Student: What surface does this nanobody cover on its target, a putative DNA-binding protein of the MmcQ/YjbR family from Campylobacter?

The target sequence: MILEDILAHILTKYKVAPENIFVKHPGVSVFRHKISKKWFALLLSVKVEKIKYDDVDFDGTITLLNLKLPPGLIVLLTDNKTFLPAYHMNKRHWISINLDSPQINKGLVYDLIKQSFDLSLKEQEI

The starting nanobody: DVQLVESGGGLVQPGGSLRLSCAASESAKIVYSRAWYRQGPGEQRELVAVIFGSGHTFYADSVKGRFTISRDNAKNMVYLLMSNLRPEDTAVYYCNRLDSGPWGQGTQVTVSS

Predicted complex (target, then binder):
Amino acid sequence: MILEDILAHILTKYKVAPENIFVKHPGVSVFRHKISKKWFALLLSVKVEKIKYDDVDFDGTITLLNLKLPPGLIVLLTDNKTFLPAYHMNKRHWISINLDSPQINKGLVYDLIKQSFDLSLKEQEI
Amino acid sequence: DVQLVESGGGLVQPGGSLRLSCAASESAKIVYSRAWYRQGPGEQRELVAVIFGSGHTFYADSVKGRFTISRDNAKNMVYLLMSNLRPEDTAVYYCNRLDSGPWGQGTQVTVSS
């Protein structure tokens, strides 16, 4: 399952475990840099009705990976199917990846996680 | 660390084609993900194409169907094939690691009659 592979990748590559810091939302996981505590990824489930999603045949819940990326890259990636406008985050600086998309590719996701990790480490968002 | 060097720009007529090249200045490290940016007169630098280490490519709407980014891992080279060029494609083109590292001098592309 792609989710398990992503969790293992983040733990192995970056030595970061998910944190469930929201008492009222125990299913939301946050990934933070150890020293600065800046967030570089979030995992959450959301109902399709609460997001801009182009798959008209699906009316259920999807698993999102939110990543911080440069605004120009967010514009290029967003297709409202696999790459969605960020849920609950600043849409200029964050993107939501639909991990349940049939077009999802682990290699691409790993490349984007690296971009988010590095961007958040530099503390330069513009 | 790794300096990226752009080349292949020039003067071309509308409808013409050019291929830009992006070389690493050091052979010691492979740079897998690369992007092409451009900056026109009086404009901000904009991202036009990206190729990730996974091989996936993405393009700005303004160049989709006309530009193709590609990679040759053996030569540690990235290319931008530009076809059906228009005057609005006139810009200095830069290669970079998704805004992460020093900018090179760029290569001028001028599309004019």

Tutor: It covers two helical stretches, with target Leu73, Leu76, Leu77, Leu108 and Leu112 forming a greasy patch beside polar Asp111 and Gln115. Numbering is sequential, without an antibody scheme. Structures and binding effects all come from a model, with nothing measured. Each mutant alters the nanobody and is compared with the reference, the best design so far.

Student: In CDR2, Val50 grazes target Leu73 and Leu76, while Ser54 touches Gly107 and hydrogen-bonds to Asp111. Does Val50Tyr+Ser54Thr outperform the reference?

Tutor: No, it is predicted to underperform badly, with no reliable docking position. Either larger side chain might crowd the interface.

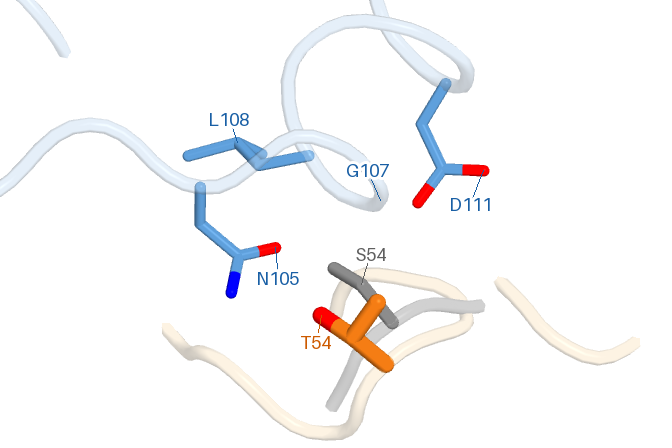
Ser54Thr, overlaid on the earlier pose near target Gly107 and Asp111, with the old side chain gray, the new orange and target residues blue. In every panel, a dashed line is a polar contact in that particular model; the description keeps to bonds found in a majority of the models.

Student: Phe58 in CDR2 rests against target Leu76, Leu77, Phe83 and Leu108. Is Phe58Leu tighter or looser?

Tutor: Tighter, by prediction, and it becomes the reference. Leu58 keeps the three leucines and probably fits among them better than a rigid ring. It gives up Phe83, while Ser54 loses Gly107 and its backbone bond to Asp111, and His56 leaves target Asn105.

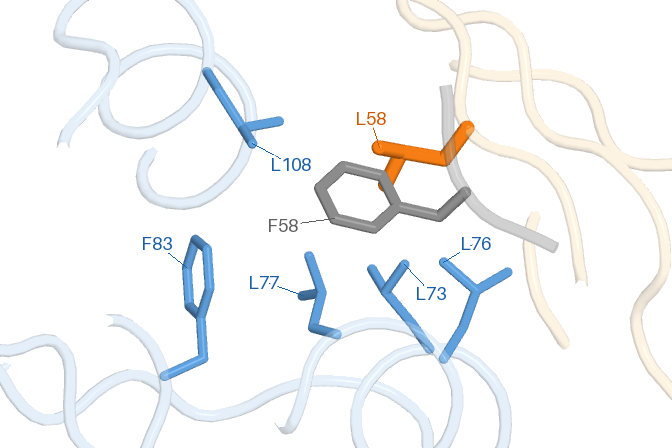
Phe58Leu beside target Leu76, Leu77, Phe83 and Leu108.

Student: Tyr32 in CDR1 brushes target Lys114. Does Tyr32Ile enhance affinity?

Tutor: No, predicted affinity is diminished. Ile32 packs against Lys114 and His56 gains a hydrogen bond to target Asn105, so the contacts leave the decline unexplained.

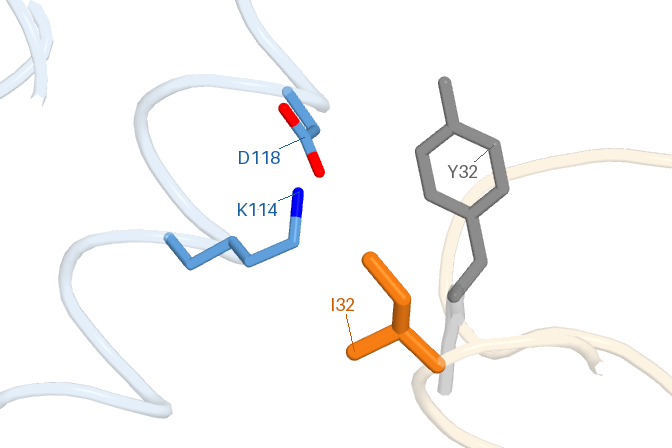
Tyr32Ile near target Lys114 and Asp118.

Student: Ser33 in CDR1 just reaches target Gln115, and Gly53 in CDR2 has no lasting contact. How does Ser33Asp+Gly53Val look?

Tutor: Promising: modelled binding improves, and both replacements enter the reference. Asp33 hydrogen-bonds to Gln115, Val53 finds no steady partner, and Phe52 loses target Leu73. The new bond may help, but neither replacement is tested alone.

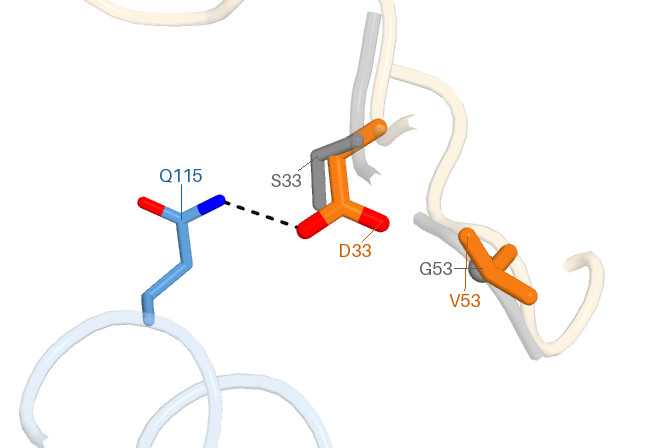
Ser33Asp+Gly53Val with target Gln115.

Student: Ser54 still hydrogen-bonds to target Asp111. Is Ser54Arg stronger, weaker or unchanged?

Tutor: Much weaker, in the prediction. Arg54 forms a salt bridge with Asp111 and touches target Tyr110, but Leu58 loses Leu76 and Leu108. The long side chain may lever the binder off the leucine patch.

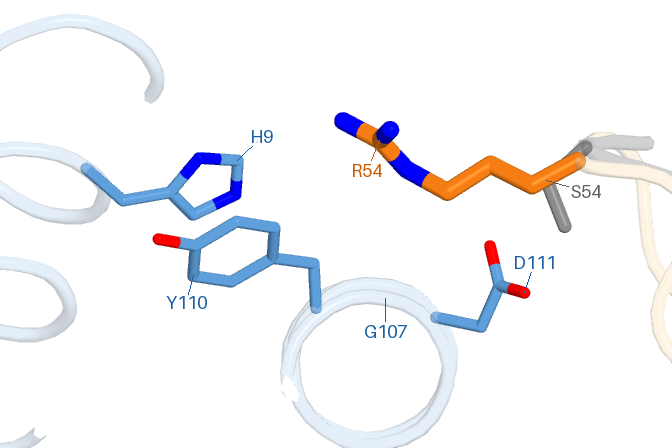
Ser54Arg near target Tyr110 and Asp111.

Student: Does Ser54Asn+Ser100Tyr beat the reference? It changes that same serine and one in CDR3 without steady contacts.

Tutor: No, its computed binding is far poorer. Asn54 keeps the bond to target Asp111 and Tyr100 engages nothing consistently, so contacts offer no explanation. Position 54 may simply need a small residue.

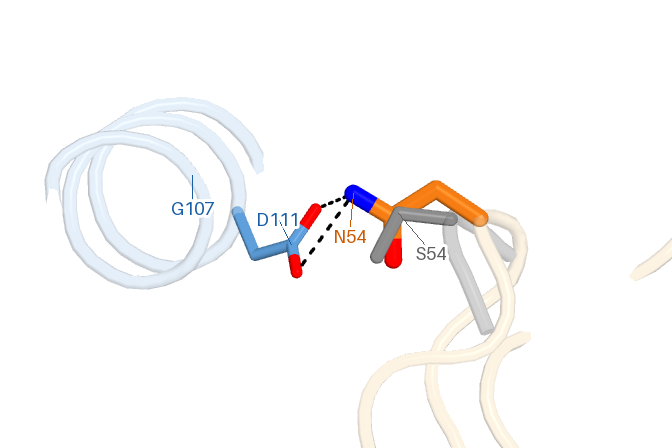
Ser54Asn beside target Gly107 and Asp111.

Student: His56 in CDR2 touches target Gly107 and hydrogen-bonds to Asp111; Asp99 in CDR3 rests on target Pro70. Is His56Phe+Asp99Gly tighter or looser?

Tutor: Looser, the model says. Phe56 lies against Leu108 but cannot donate a hydrogen bond, and Gly99 hardly reaches Pro70. Either loss could matter.

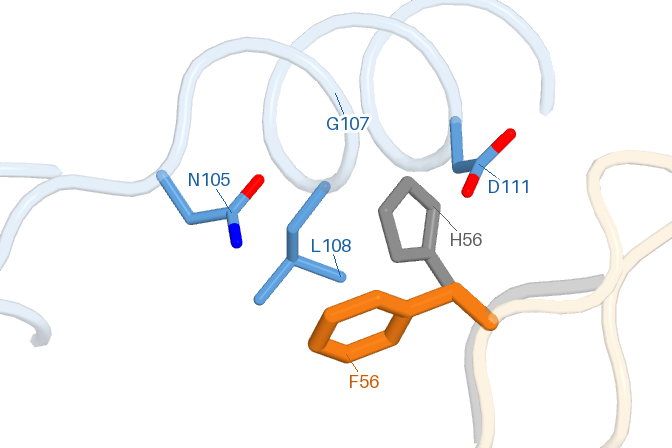
His56Phe near target Gly107, Leu108 and Asp111.

Student: Tyr59 in CDR2 skims target Leu76, and Ser100 has no regular partner. Does Tyr59Thr+Ser100Trp raise affinity?

Tutor: No, predicted affinity is comparable, so the reference stays. Thr59 still skims Leu76. Trp100 packs against target Asp118, Leu119 and Lys122, with a backbone hydrogen bond to the lysine, but this rim may contribute little.

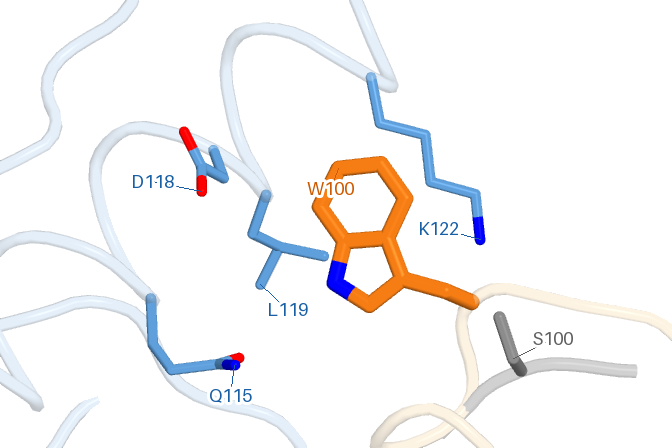
Ser100Trp beside target Asp118, Leu119 and Lys122.

Student: Phe52 in CDR2 sits against target Leu108, Asp111 and Leu112. How does Phe52Lys look?

Tutor: Very poor: predicted binding deteriorates sharply, and the model cannot place the binder confidently. Burying a charge against leucines is probably costly, even with Asp111 nearby.

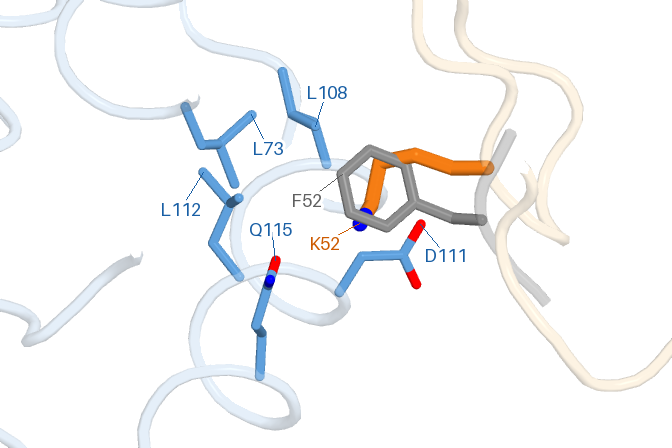
Phe52Lys near target Leu108, Asp111 and Leu112.

Student: Asp33 bonds to target Gln115, and Tyr59 grazes Leu76. Is Asp33Asn+Tyr59Met stronger, weaker or unchanged?

Tutor: Weaker, as modelled, although both contacts persist. Losing the negative charge near target Lys114 might matter, but methionine could also be responsible.

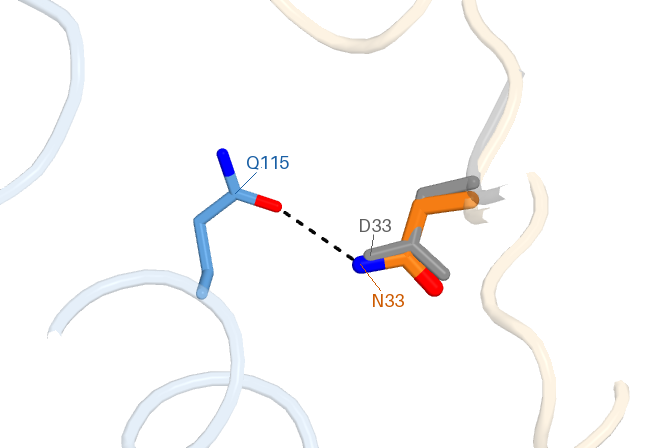
Asp33Asn with target Gln115.

Student: Does His56Tyr+Asp99Asn outperform the reference, where His56 meets target Gly107 and Asp111, and Asp99 meets Pro70?

Tutor: No, it is expected to underperform. Tyr56 moves onto Leu108, and Asn99 only brushes Pro70 and nearby residues. As with phenylalanine, the missing bond to Asp111 is a plausible cause.

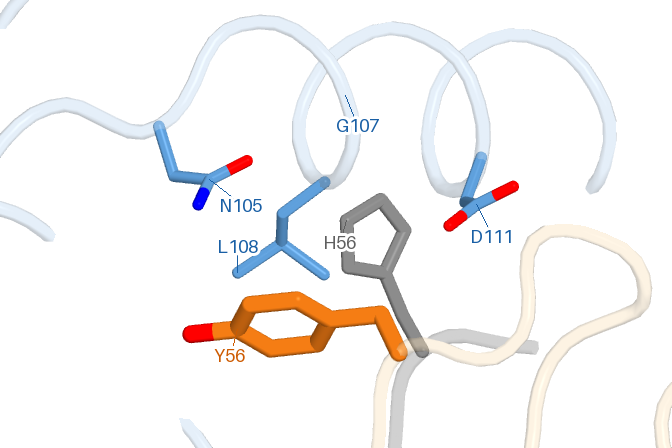
His56Tyr near target Gly107, Leu108 and Asp111.

Student: Asp33Glu+Ser100Arg lengthens the partner of target Gln115 and charges the unengaged serine. Tighter or looser?

Tutor: Neither; predicted affinity roughly matches the reference. Both residues hydrogen-bond to Gln115. Glu33 forms a salt bridge with target Lys114 but approaches Asp118, while Arg100 does the reverse, so attraction and repulsion may cancel.

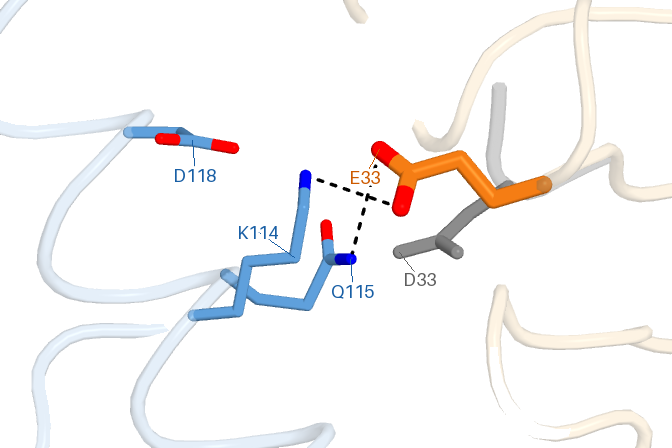
Asp33Glu among target Lys114, Gln115 and Asp118.

Student: Does His56Tyr+Tyr59Ile enhance affinity, replacing the histidine bonded to target Asp111 and the tyrosine grazing Leu76?

Tutor: No, computed affinity falls. Ile59 remains peripheral, and Tyr56 touches target Asn105 and Leu108 without bonding to Asp111. With Asp99 intact, suspicion of position 56 grows.

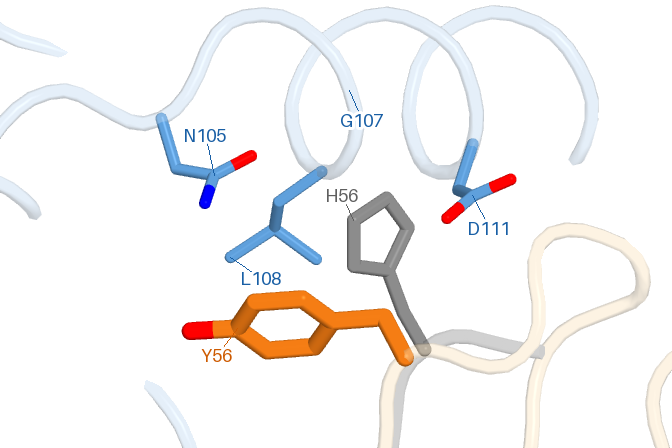
His56Tyr beside target Asn105, Leu108 and Asp111.

Student: How does Phe52Trp look, enlarging the ring against target Leu108, Asp111 and Leu112?

Tutor: Poor, with a large predicted loss of binding. Trp52 adds target Leu73 and Asp33 gains a salt bridge to Lys114, but Leu58 loses Leu108. The bigger ring probably disturbs its neighbor's packing.

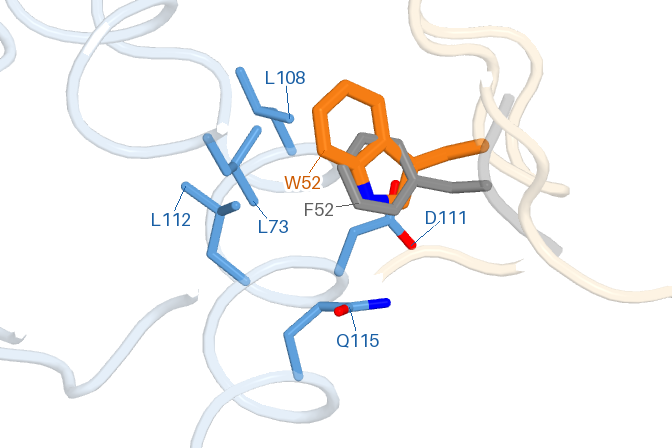
Phe52Trp among target Leu73, Leu108, Asp111 and Leu112.

Student: Phe52 and Leu58 together cover target Leu76, Leu77, Leu108 and Leu112. Where does Phe52Asn+Leu58Phe fall: stronger, weaker or unchanged?

Tutor: Far weaker by prediction, with no dependable pose. The starting design docks with Phe58, so polar Asn52 facing leucines is the likelier cause.

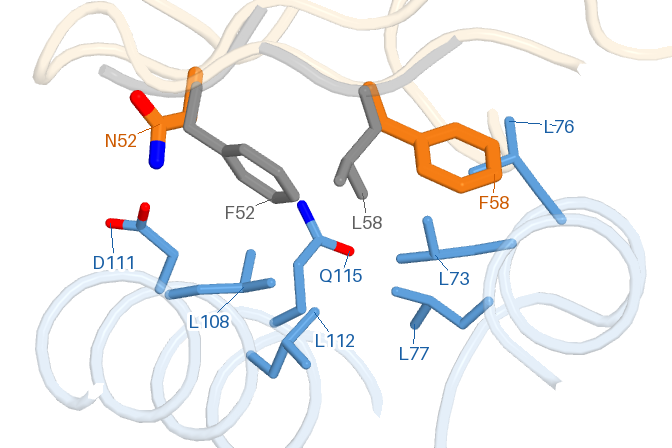
Phe52Asn+Leu58Phe, overlaid on the earlier pose near target Leu76, Leu77, Leu108 and Leu112.

Student: Does Phe52Trp+Asp99Glu outdo the reference, changing the ring on target Leu108 and the acid on Pro70?

Tutor: No, modelled binding is much worse. Trp52 again reaches Leu73 while Leu58 loses Leu108. Glu99 leaves Pro70, and Asp33 trades Gln115 for Lys114. Tryptophan alone could account for the drop.

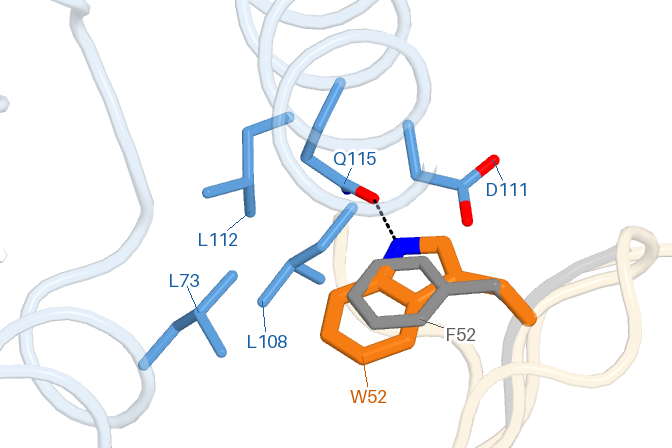
Phe52Trp near target Leu73, Leu108 and Leu112.

Student: Ala28 in CDR1 has no steady contact, while His56 meets target Gly107 and Asp111. Is Ala28Gly+His56Tyr tighter or looser?

Tutor: It is predicted to be looser. Gly28 stays unengaged, Ser100 gains a hydrogen bond to target Lys122, and Tyr56 again swaps Asp111 for Leu108. That recurring loss suggests histidine's bond matters.

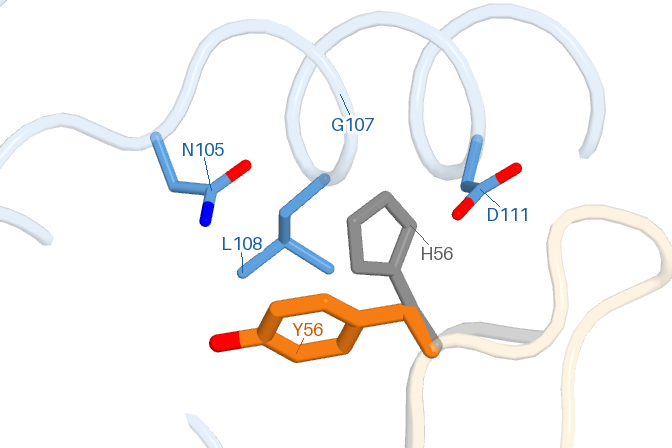
His56Tyr with target Gly107, Leu108 and Asp111.

Student: Leu58 nestles against target Leu76, Leu77 and Leu108, and Asp99 against Pro70. Does Leu58Met+Asp99Asn enhance affinity?

Tutor: No, expected affinity is greatly diminished. Both keep their partners, and Asn99 adds a hydrogen bond to target Gln115, so contacts do not explain it. Flexible methionine may fit less snugly, though its effect is not isolated.

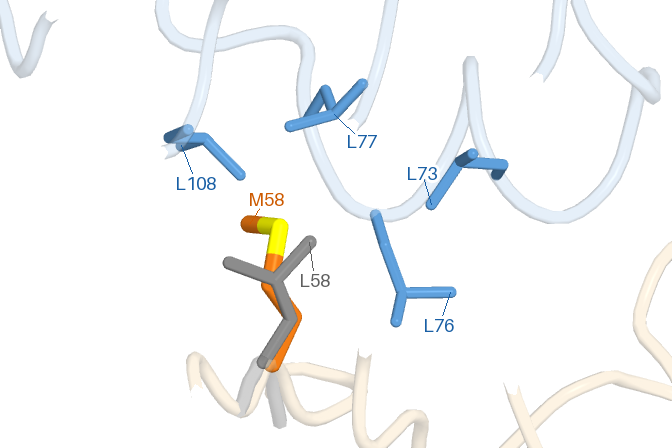
Leu58Met against target Leu76, Leu77 and Leu108.

Student: Which design is best overall?

Tutor: The one carrying Ser33Asp+Gly53Val+Phe58Leu, which has a confidently modelled interface and is predicted to bind far better than the start.

Its sequence: DVQLVESGGGLVQPGGSLRLSCAASESAKIVYDRAWYRQGPGEQRELVAVIFVSGHTLYADSVKGRFTISRDNAKNMVYLLMSNLRPEDTAVYYCNRLDSGPWGQGTQVTVSS

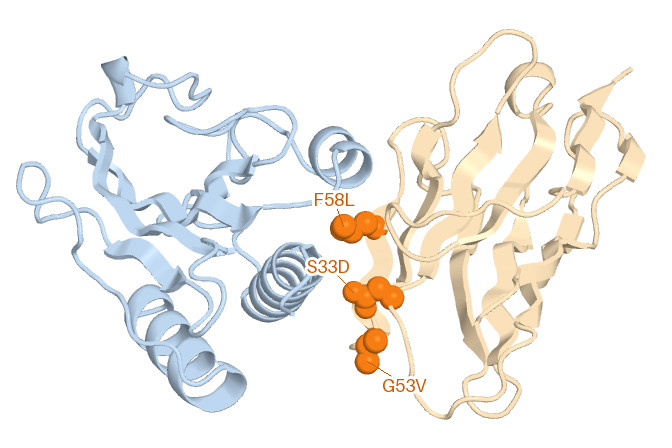
The final complex, target pale blue and binder pale orange, with side chains that differ from the start as orange spheres.

Student: What does this target want from a binder?

Tutor: The predictions favor well-sized hydrophobic side chains on its leucine patch: Phe52 against target Leu108 and Leu112, and Leu58 against Leu76, Leu77 and Leu108. Framework Leu47, never varied, covers Gly72, Leu73 and Leu76.

At the polar edge, they favor small Ser54 and His56 bonding to target Asp111, and an acid at binder position 33 bonding to Gln115. In CDR3, Leu98 rests on Gln115 and Asp99 on Pro70, though neither has its contribution isolated.

They disfavor lysine, asparagine or tryptophan at binder position 52, larger residues at 54, phenylalanine or tyrosine at 56, and isoleucine at 32. Extra rim contacts from position 100 bring no evident gain, and a new salt bridge appears not to repay disturbed packing on the leucines.